User: The target is UPF0434 protein AMK73_06515 from Planctomycetota, and the starting binder is an 88-residue minibinder. How does the binder sit on it?

Target sequence: MANEEDNRRAAAPEVDEKLLSLLVCPACRQPVEPRGGLLRCTGCGLGYPVEDGVPVMLVEQAVPPETDPSAPSEDERP
Starting binder sequence: SNFNYDFKDPEVVLENVNGLIRFHSEVRKLVKEKKVKELREDLKELEEDIRDIREIIEKYPEPREIYSIMLPRTERLRRRVKAVIAAN

The predicted pose of the binder on its target:
């Protein structure tokens, strides 16, 4: 019961650490890291879902990079 | 399923594993789409991969750990593919 309560905040479903250390982003070949329930590319930001402890490494199914809402200094403001 | 067996080169293991993960990802897509004709071909490749992975685990100590991680995942995917073929 207690371990179900953290499902929203948990890191990606467990991917074996040794497997994770070998994975590269299929789009840009940079490493990936667990973030927000996905494996995120450290270079381009694409997010890959995990199923059955195995990542789904297809660019066509990737979640788009996150937009940084905290960068107002780069935008023109009135 | 054409693994490179030059395990002295650590890039070889990396390339093999990423290729296998990409293949698994494509197979899972076909399972969702119930593409039985394509899955029959994939089943043959999965069975070859399982055989090859078992041989690597038996004969090559250096890559044994990562292929031991991949073997049960490959076997589960084969079982799922067989179930979809049998149901359709």
């Amino acid at each position: 019961m207690a371990n179900e309560e953290d499902n929203r905040r948990a890191a990606a479903p467990e991917v074996d650490e040794k497997l994770l250390s070998l994975l590269v982003c299929p789009a840009c070949r940079q490493p990936v890291e667990p973030r927000g329930g996905l494996l995120r590319c450290t270079g381009c930001g694409l997010g890959y879902p995990v199923e059955d402890g195995v990542p789904v490494m297809l660019v066509e199914q990737a979640v788009p990079p996150e937009t940084d809402p905290s960068a107002p200094s780069e935008d023109e403001r009135p | 399923s054409n693994f490179n067996y030059d395990f002295k080169d650590p890039e070889v293991v990396l390339e093999n594993v990423n290729g296998l993960i990409r293949f698994h990802s494509e197979v899972r897509k076909l399972v969702k789409e119930k593409k039985v004709k394509e899955l029959r071909e994939d089943l043959k490749e999965l069975e070859e991969d399982i055989r090859d992975i078992r041989e690597i685990i038996e004969k090559y100590p250096e890559p044994r750990e990562i292929y031991s991680i991949m073997l049960p995942r490959t076997e589960r995917l084969r079982r799922r593919v067989k179930a979809v073929i049998a149901a359709n």

Expert: Everything here, structures and binding outcomes alike, is a computed estimate that only experiments could confirm. In the model, the binder's first and third helices lie against the target, while its second helix stays away. On helix 1, Ile21 fills a greasy patch made by target Leu19, Leu23, Pro55 and Met57. Asn18 and Ser25 hydrogen-bond through their side chains to the target's backbone, and charged residues pair with target Arg29, Glu51, Asp52 and Glu60. On helix 3, Glu65 pairs with target Lys18, Ile66, Ile69 and Met70 cover target residues 16 to 22, and Arg73 lies against target Val54. This design is the first template.

User: Take a mutant with Asn18Thr and Glu26Tyr on helix 1 and Ile66Leu on helix 3. Built, would it be expected to beat the template?

Expert: Probably not; it is predicted to fall far short. Asn18 hydrogen-bonds to the backbone of target Leu22 and Val24, and Thr18 makes no lasting contact. Leu66 keeps target Lys18 and Leu22 but loses Leu19, while residue 26 only grazes target Leu58 either way. A new salt bridge from Arg76 to target Asp52 doesn't make up the difference. The lost hydrogen bonds may matter, since threonine lacks asparagine's amide, but three mutations came together and the blame can't be divided. The template stays.

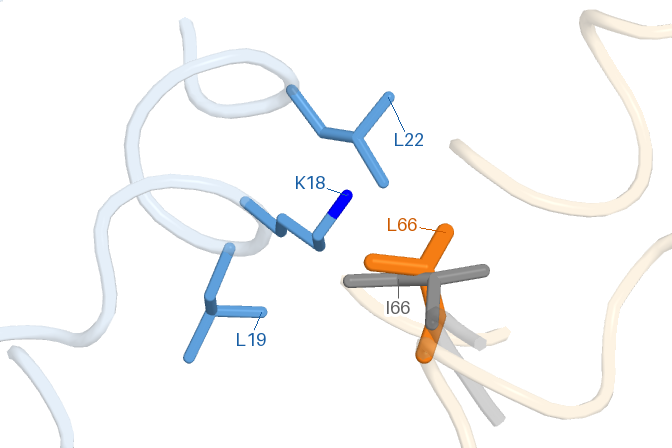
Ile66Leu in close-up, with the old side chain gray, the new one orange and target Lys18, Leu19 and Leu22 blue. These views use one predicted model apiece and draw its polar contacts as dashes; only those that persist from model to model count as bonds in the text.

User: Next, Leu14Phe on helix 1 with Ile66Gln and Arg73Tyr on helix 3. How does this mutant alter recognition of the target?

Expert: Recognition is predicted to worsen. Phe14 gains target Val24, and Tyr73 touches target Leu19 as well as Val54. Gln66, however, keeps only Leu22 of the three target residues that Ile66 covers, and Arg28 loses its salt bridge with target Asp52. A polar glutamine is plausibly a poor match for a greasy patch, though the trial doesn't isolate it. The template is unchanged.

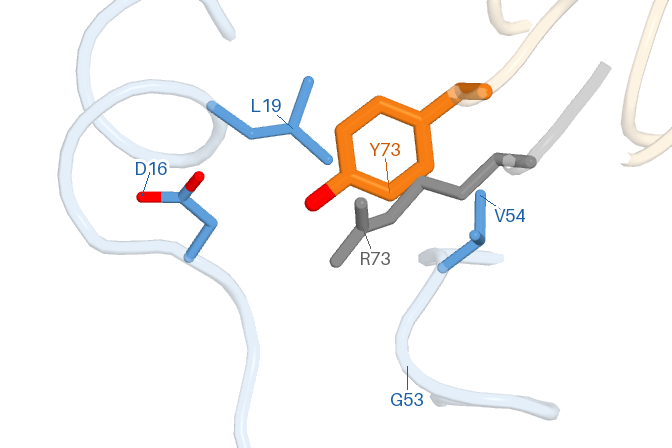
Arg73Tyr in close-up, with target Leu19 and Val54 nearby, along with Asp16 and Gly53.

User: What about Ile69Leu alone, on helix 3? Better, worse or a tie?

Expert: Worse, by prediction. Ile69 rests against target Asp16 and Lys18; Leu69 keeps Asp16 but loses Lys18. Ile21, on the other helix, also loses target Leu19. The two side chains are equally greasy and equal in size, so the difference probably lies in their shape. The template stays.

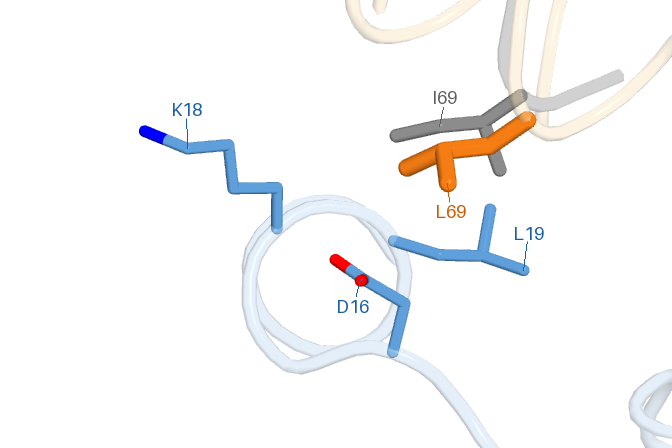
Ile69Leu in close-up, beside target Asp16, Lys18 and Leu19.

User: And Glu65Leu, also on helix 3? Would it be expected to raise or lower predicted binding?

Expert: Lower it, most likely, and the predicted drop is large. Glu65 lies along target Lys18 and forms a salt bridge with it, whereas Leu65 has no lasting contact with the target. The likely reason is charge: leucine has nothing to offer a lysine's positive end. As the only mutation, it carries the whole predicted loss, and the template keeps Glu65.

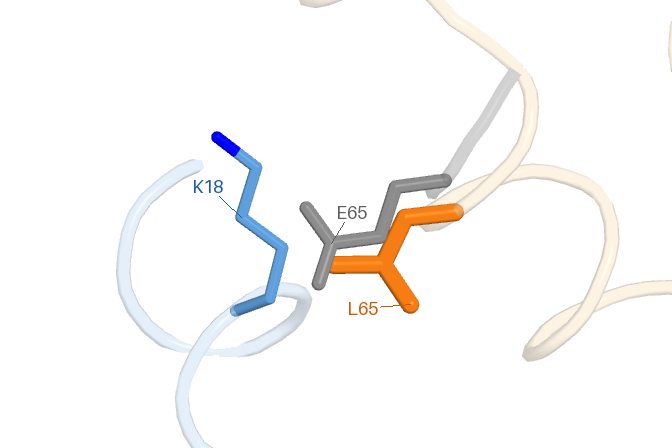
Glu65Leu in close-up, facing target Lys18.

User: Back on helix 1, is Asn18Gln expected to favour or disfavour binding?

Expert: It is predicted to disfavour binding. Asn18 hydrogen-bonds to the backbone of target Leu22 and Val24, while Gln18 only brushes Leu23 and Val24. Ser25 also loses its hydrogen bonds to the backbone of target Pro55 and Met57. Glutamine carries the same amide on a longer side chain, so length is the probable problem. The template stays.

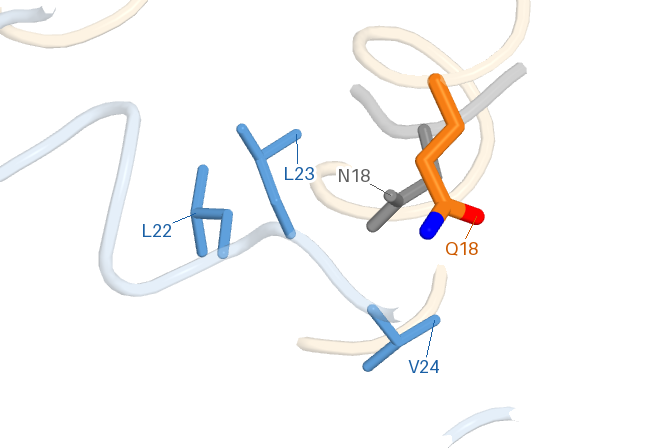
Asn18Gln in close-up, beside target Leu22, Leu23 and Val24.

User: Now Arg73Met, by itself on helix 3. Would it be expected to beat the template at binding?

Expert: Most likely, yes; the prediction is better binding. Arg73 touches only target Val54, whereas Met73 reaches both Val54 and Leu19. An uncharged, flexible side chain probably suits these two greasy neighbours better than arginine does. The mutation is carried forward, so the template now has Met73.

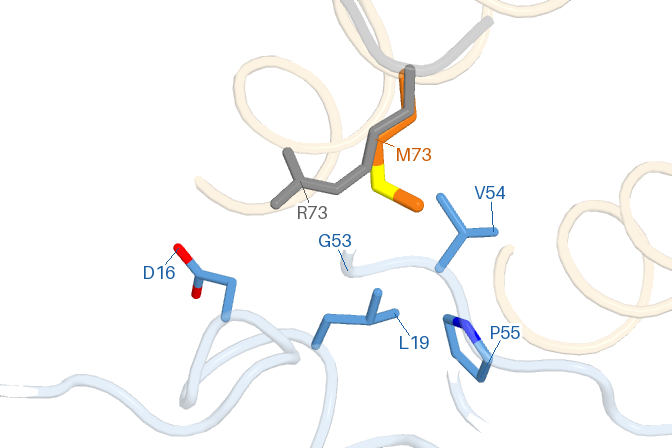
Arg73Met in close-up, with target Leu19 and Val54 and, around them, Asp16, Gly53 and Pro55.

User: On that new template, how does Glu41Lys, on helix 2, alter recognition?

Expert: Recognition is predicted to be essentially unchanged. Neither Glu41 nor Lys41 touches the target, which fits a tie. The model does lose the salt bridge between Glu65 and target Lys18, with no clear predicted cost, and the contacts don't explain why. The mutation is not carried forward.

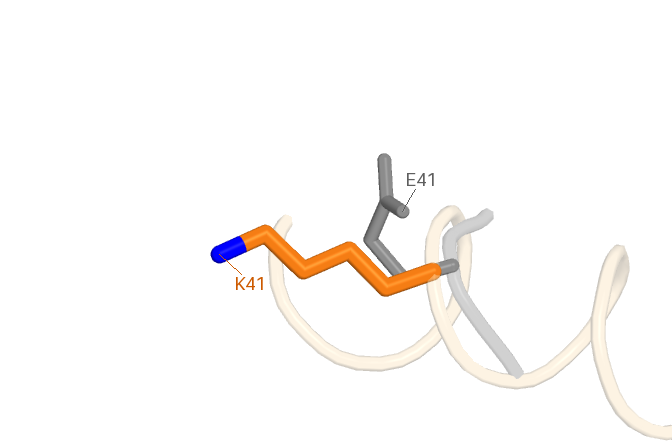
Glu41Lys in close-up, with no target residue close enough to be drawn.

User: Try three on helix 1: Asn18Trp, Arg22Ile and Arg28His. Better, worse or a tie?

Expert: Worse, by prediction. Trp18 spreads over target Leu23, Val24 and Met57 but gives up Asn18's backbone hydrogen bonds. Ile22 removes a positive charge that sits near target Arg29, yet makes no lasting contact itself. His28 loses Arg28's salt bridges with target Glu51 and Asp52, and Lys32 loses its own with Glu51. Extra greasy contact seems not to repay the lost polar ones, though no single mutation can be blamed. The template stays.

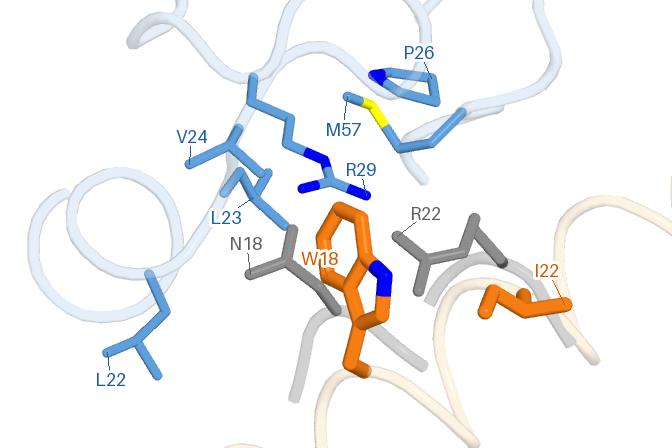
Asn18Trp and Arg22Ile in close-up, near target Leu22, Leu23, Val24, Pro26, Arg29 and Met57.

User: Then Glu26Tyr on helix 1 with Glu65Asp and Arg76Glu on helix 3. Would this mutant be expected to raise or lower predicted binding?

Expert: Neither; it is predicted to leave binding about where it was. Tyr26 has a weaker hold on target Leu58 than Glu26, Asp65 no longer reaches target Lys18, and Glu76 makes no lasting contact. Ser25 gains target Met57, while Met70 loses Leu19. Aspartate is shorter than glutamate but still negative, which may be why this mutant escapes the large loss predicted for Glu65Leu. With three mutations mixed, that stays uncertain. The template is kept.

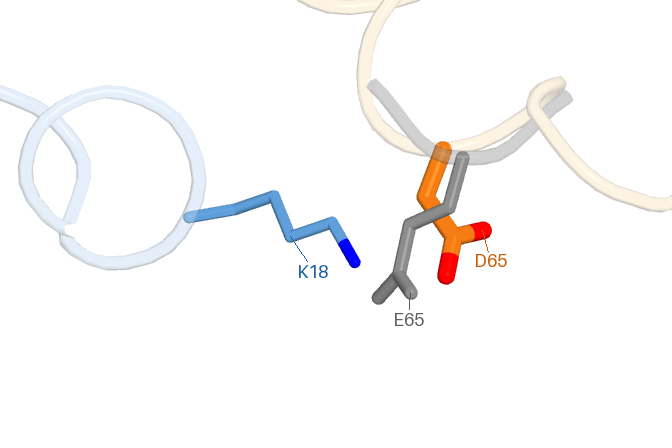
Glu65Asp in close-up, facing target Lys18.

User: Is Leu14Tyr, alone on helix 1, expected to favour or disfavour binding?

Expert: It is predicted to disfavour binding. Leu14 sits loosely near target Leu22, Val24 and Arg29, and Tyr14 settles against Val24. Val17 and Ser25 even gain contacts, with target Leu22 and Met57 respectively. The contacts therefore don't explain the loss; the bulk of the ring may fit poorly here. The template stays.

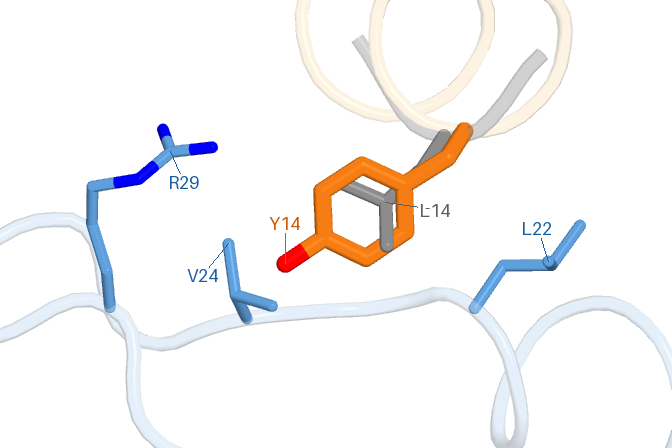
Leu14Tyr in close-up, beside target Leu22, Val24 and Arg29.

User: Now Arg22Ile and Arg28Leu on helix 1, plus Ile53Leu on helix 2. Would this mutant be expected to beat the template?

Expert: Most likely, yes; it is predicted to bind better. Leu28 gives up Arg28's salt bridges with target Glu51 and Asp52 but still lies against Glu51 and Val54. Ile22 takes a positive charge away from target Arg29 and just grazes Met57, and Val17 gains Leu22. Residue 53 doesn't touch the target before or after. Relief of the repulsion at Arg29 is one possible reason, but the gain belongs to the set. All three mutations join Met73 in the template.

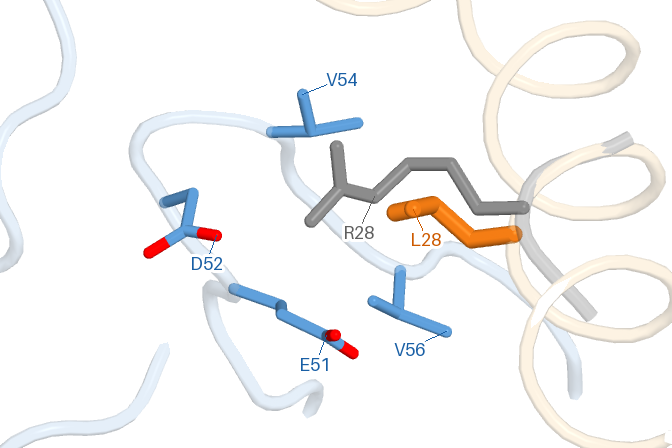
Arg28Leu in close-up, beside target Glu51, Asp52, Val54 and Val56.

User: On this template, how do Leu14Lys on helix 1 and Pro63Thr and Thr74Leu on helix 3 alter recognition?

Expert: Recognition is predicted to stay about the same. Lys14 still lies against target Leu22, as Leu14 does, perhaps through the greasy part of its long side chain. Residues 63 and 74 are clear of the target in both versions. Arg76 gains a hydrogen bond to the backbone of target Asp52, while Leu28 loses Val54. The template stays.

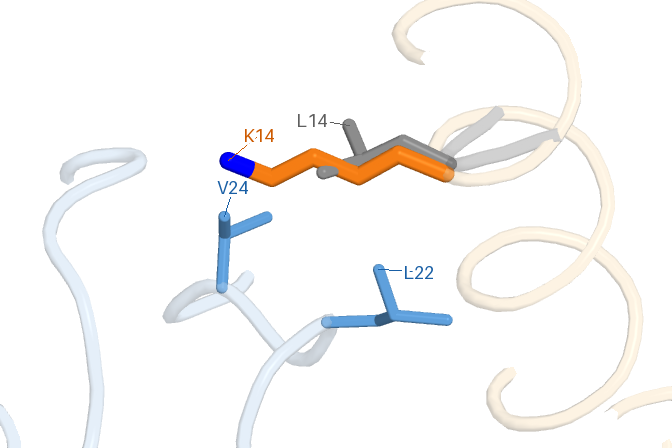
Leu14Lys in close-up, beside target Leu22 and Val24.

User: Leu14Phe and Asn18Asp on helix 1, with Arg80Leu on helix 3: better, worse or a tie?

Expert: Worse, by prediction. Phe14 keeps target Leu22 and adds Val24, but Asp18 loses both backbone hydrogen bonds and only skims Val24 and Arg29. Leu80 still touches target Asp52, without the salt bridge that Arg80 makes. Losing that charge pairing may contribute, but the three effects can't be separated. The template is unchanged.

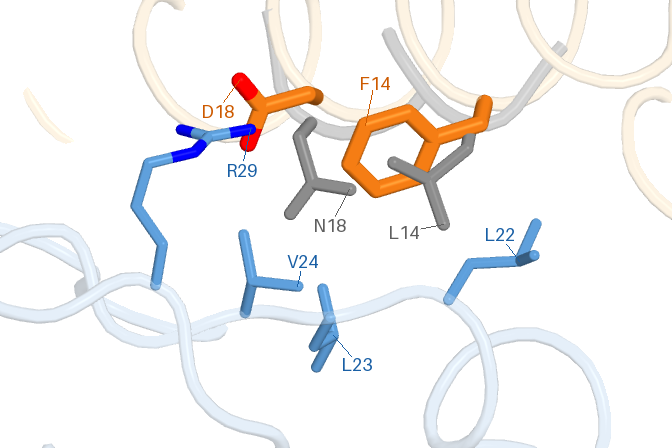
Leu14Phe and Asn18Asp in close-up, near target Leu22, Leu23, Val24 and Arg29.

User: Three on helix 3, then: Glu65Gln, Ile69His and Met73Ile. Would they be expected to raise or lower predicted binding?

Expert: Lower it, most likely, and the predicted drop is large. Gln65 swaps the salt bridge with target Lys18 for a hydrogen bond. His69 hydrogen-bonds to target Asp16 but loses Lys18, and Ile73 keeps Val54 but loses Leu19. The shorter isoleucine probably can't span both residues as methionine does, though its share of the loss is unknown. The template stays.

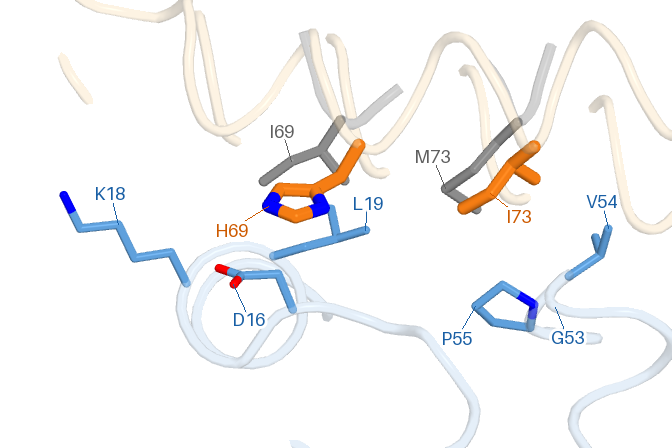
Ile69His and Met73Ile in close-up, near target Asp16, Lys18, Leu19, Gly53, Val54 and Pro55.

User: Is Asn4His, in the loop near the binder's start, expected to favour or disfavour binding?

Expert: It is predicted to do neither. Neither side chain touches the target, so a tie is unsurprising. The template keeps Asn4.

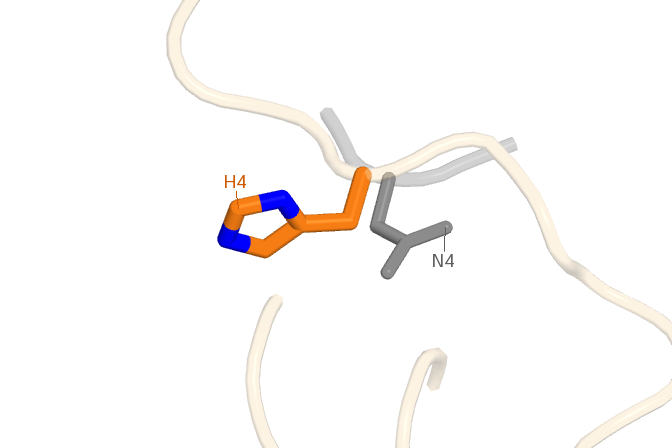
Asn4His in close-up, with no target residue close enough to be drawn.

User: And Ile21Leu on helix 1 with Ile66Tyr and Met70Ile on helix 3: would this mutant be expected to beat the template?

Expert: Probably not; it is predicted to fall far short. Leu21 keeps target Leu23 and Pro55 but loses Leu19 and Met57. Tyr66 trades Leu19 for Lys18, and Ile70 still meets Leu19. Reshaping the greasy core at three places probably spoils its fit, but the trial can't say which change costs most. The template stands.

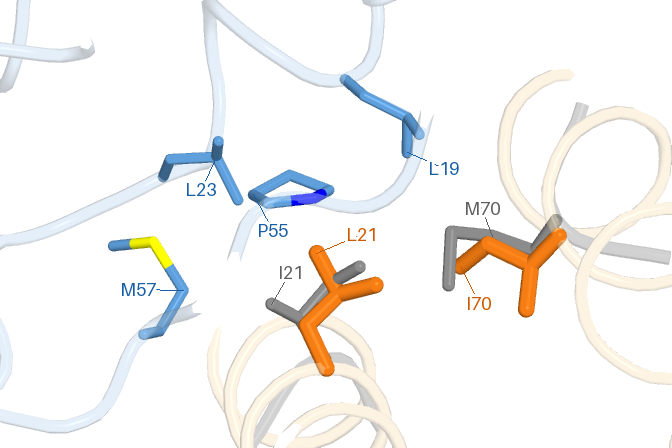
Ile21Leu and Met70Ile in close-up, near target Leu19, Leu23, Pro55 and Met57.

User: So which design comes out on top?

Expert: The template with Arg22Ile, Arg28Leu, Ile53Leu and Arg73Met, which is predicted to bind far better than the starting design.

Best design sequence: SNFNYDFKDPEVVLENVNGLIIFHSEVLKLVKEKKVKELREDLKELEEDIRDLREIIEKYPEPREIYSIMLPMTERLRRRVKAVIAAN

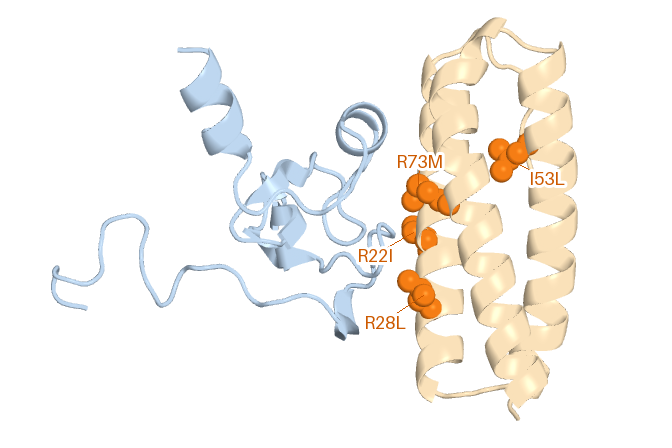
The whole complex of the best design, with the target pale blue, the binder pale orange and the side chains that differ from the start shown as orange spheres.

User: What does this target want from a binder?

Expert: The predictions favor a greasy core with well-placed polar contacts around it. Ile21, Ile66, Ile69 and Met70 cover the patch around target Leu19 and Leu22. Ile69Leu alone is predicted to hurt, and changes at the other three appear only in losing combinations. Position 73 favors a long, flexible, uncharged side chain: methionine is predicted to help alone, while tyrosine and isoleucine appear only in losing sets.

Position 18 favors asparagine, which reaches the target's backbone; glutamine is predicted to fail alone, and threonine, tryptophan and aspartate in company. Position 65 should stay acidic opposite target Lys18: leucine is predicted to be very costly, while aspartate is tolerated in one mixed mutant. At position 14, avoid aromatic rings; tyrosine loses alone and phenylalanine in two combinations, while lysine ties in one.

Near target Arg29, avoiding a positive charge at position 22 may help, and leucine may suit position 28, but those two were never tested apart. Arg22Ile also appears in a losing set. Finally, expect little from positions that never touch the target, such as 4 and 41.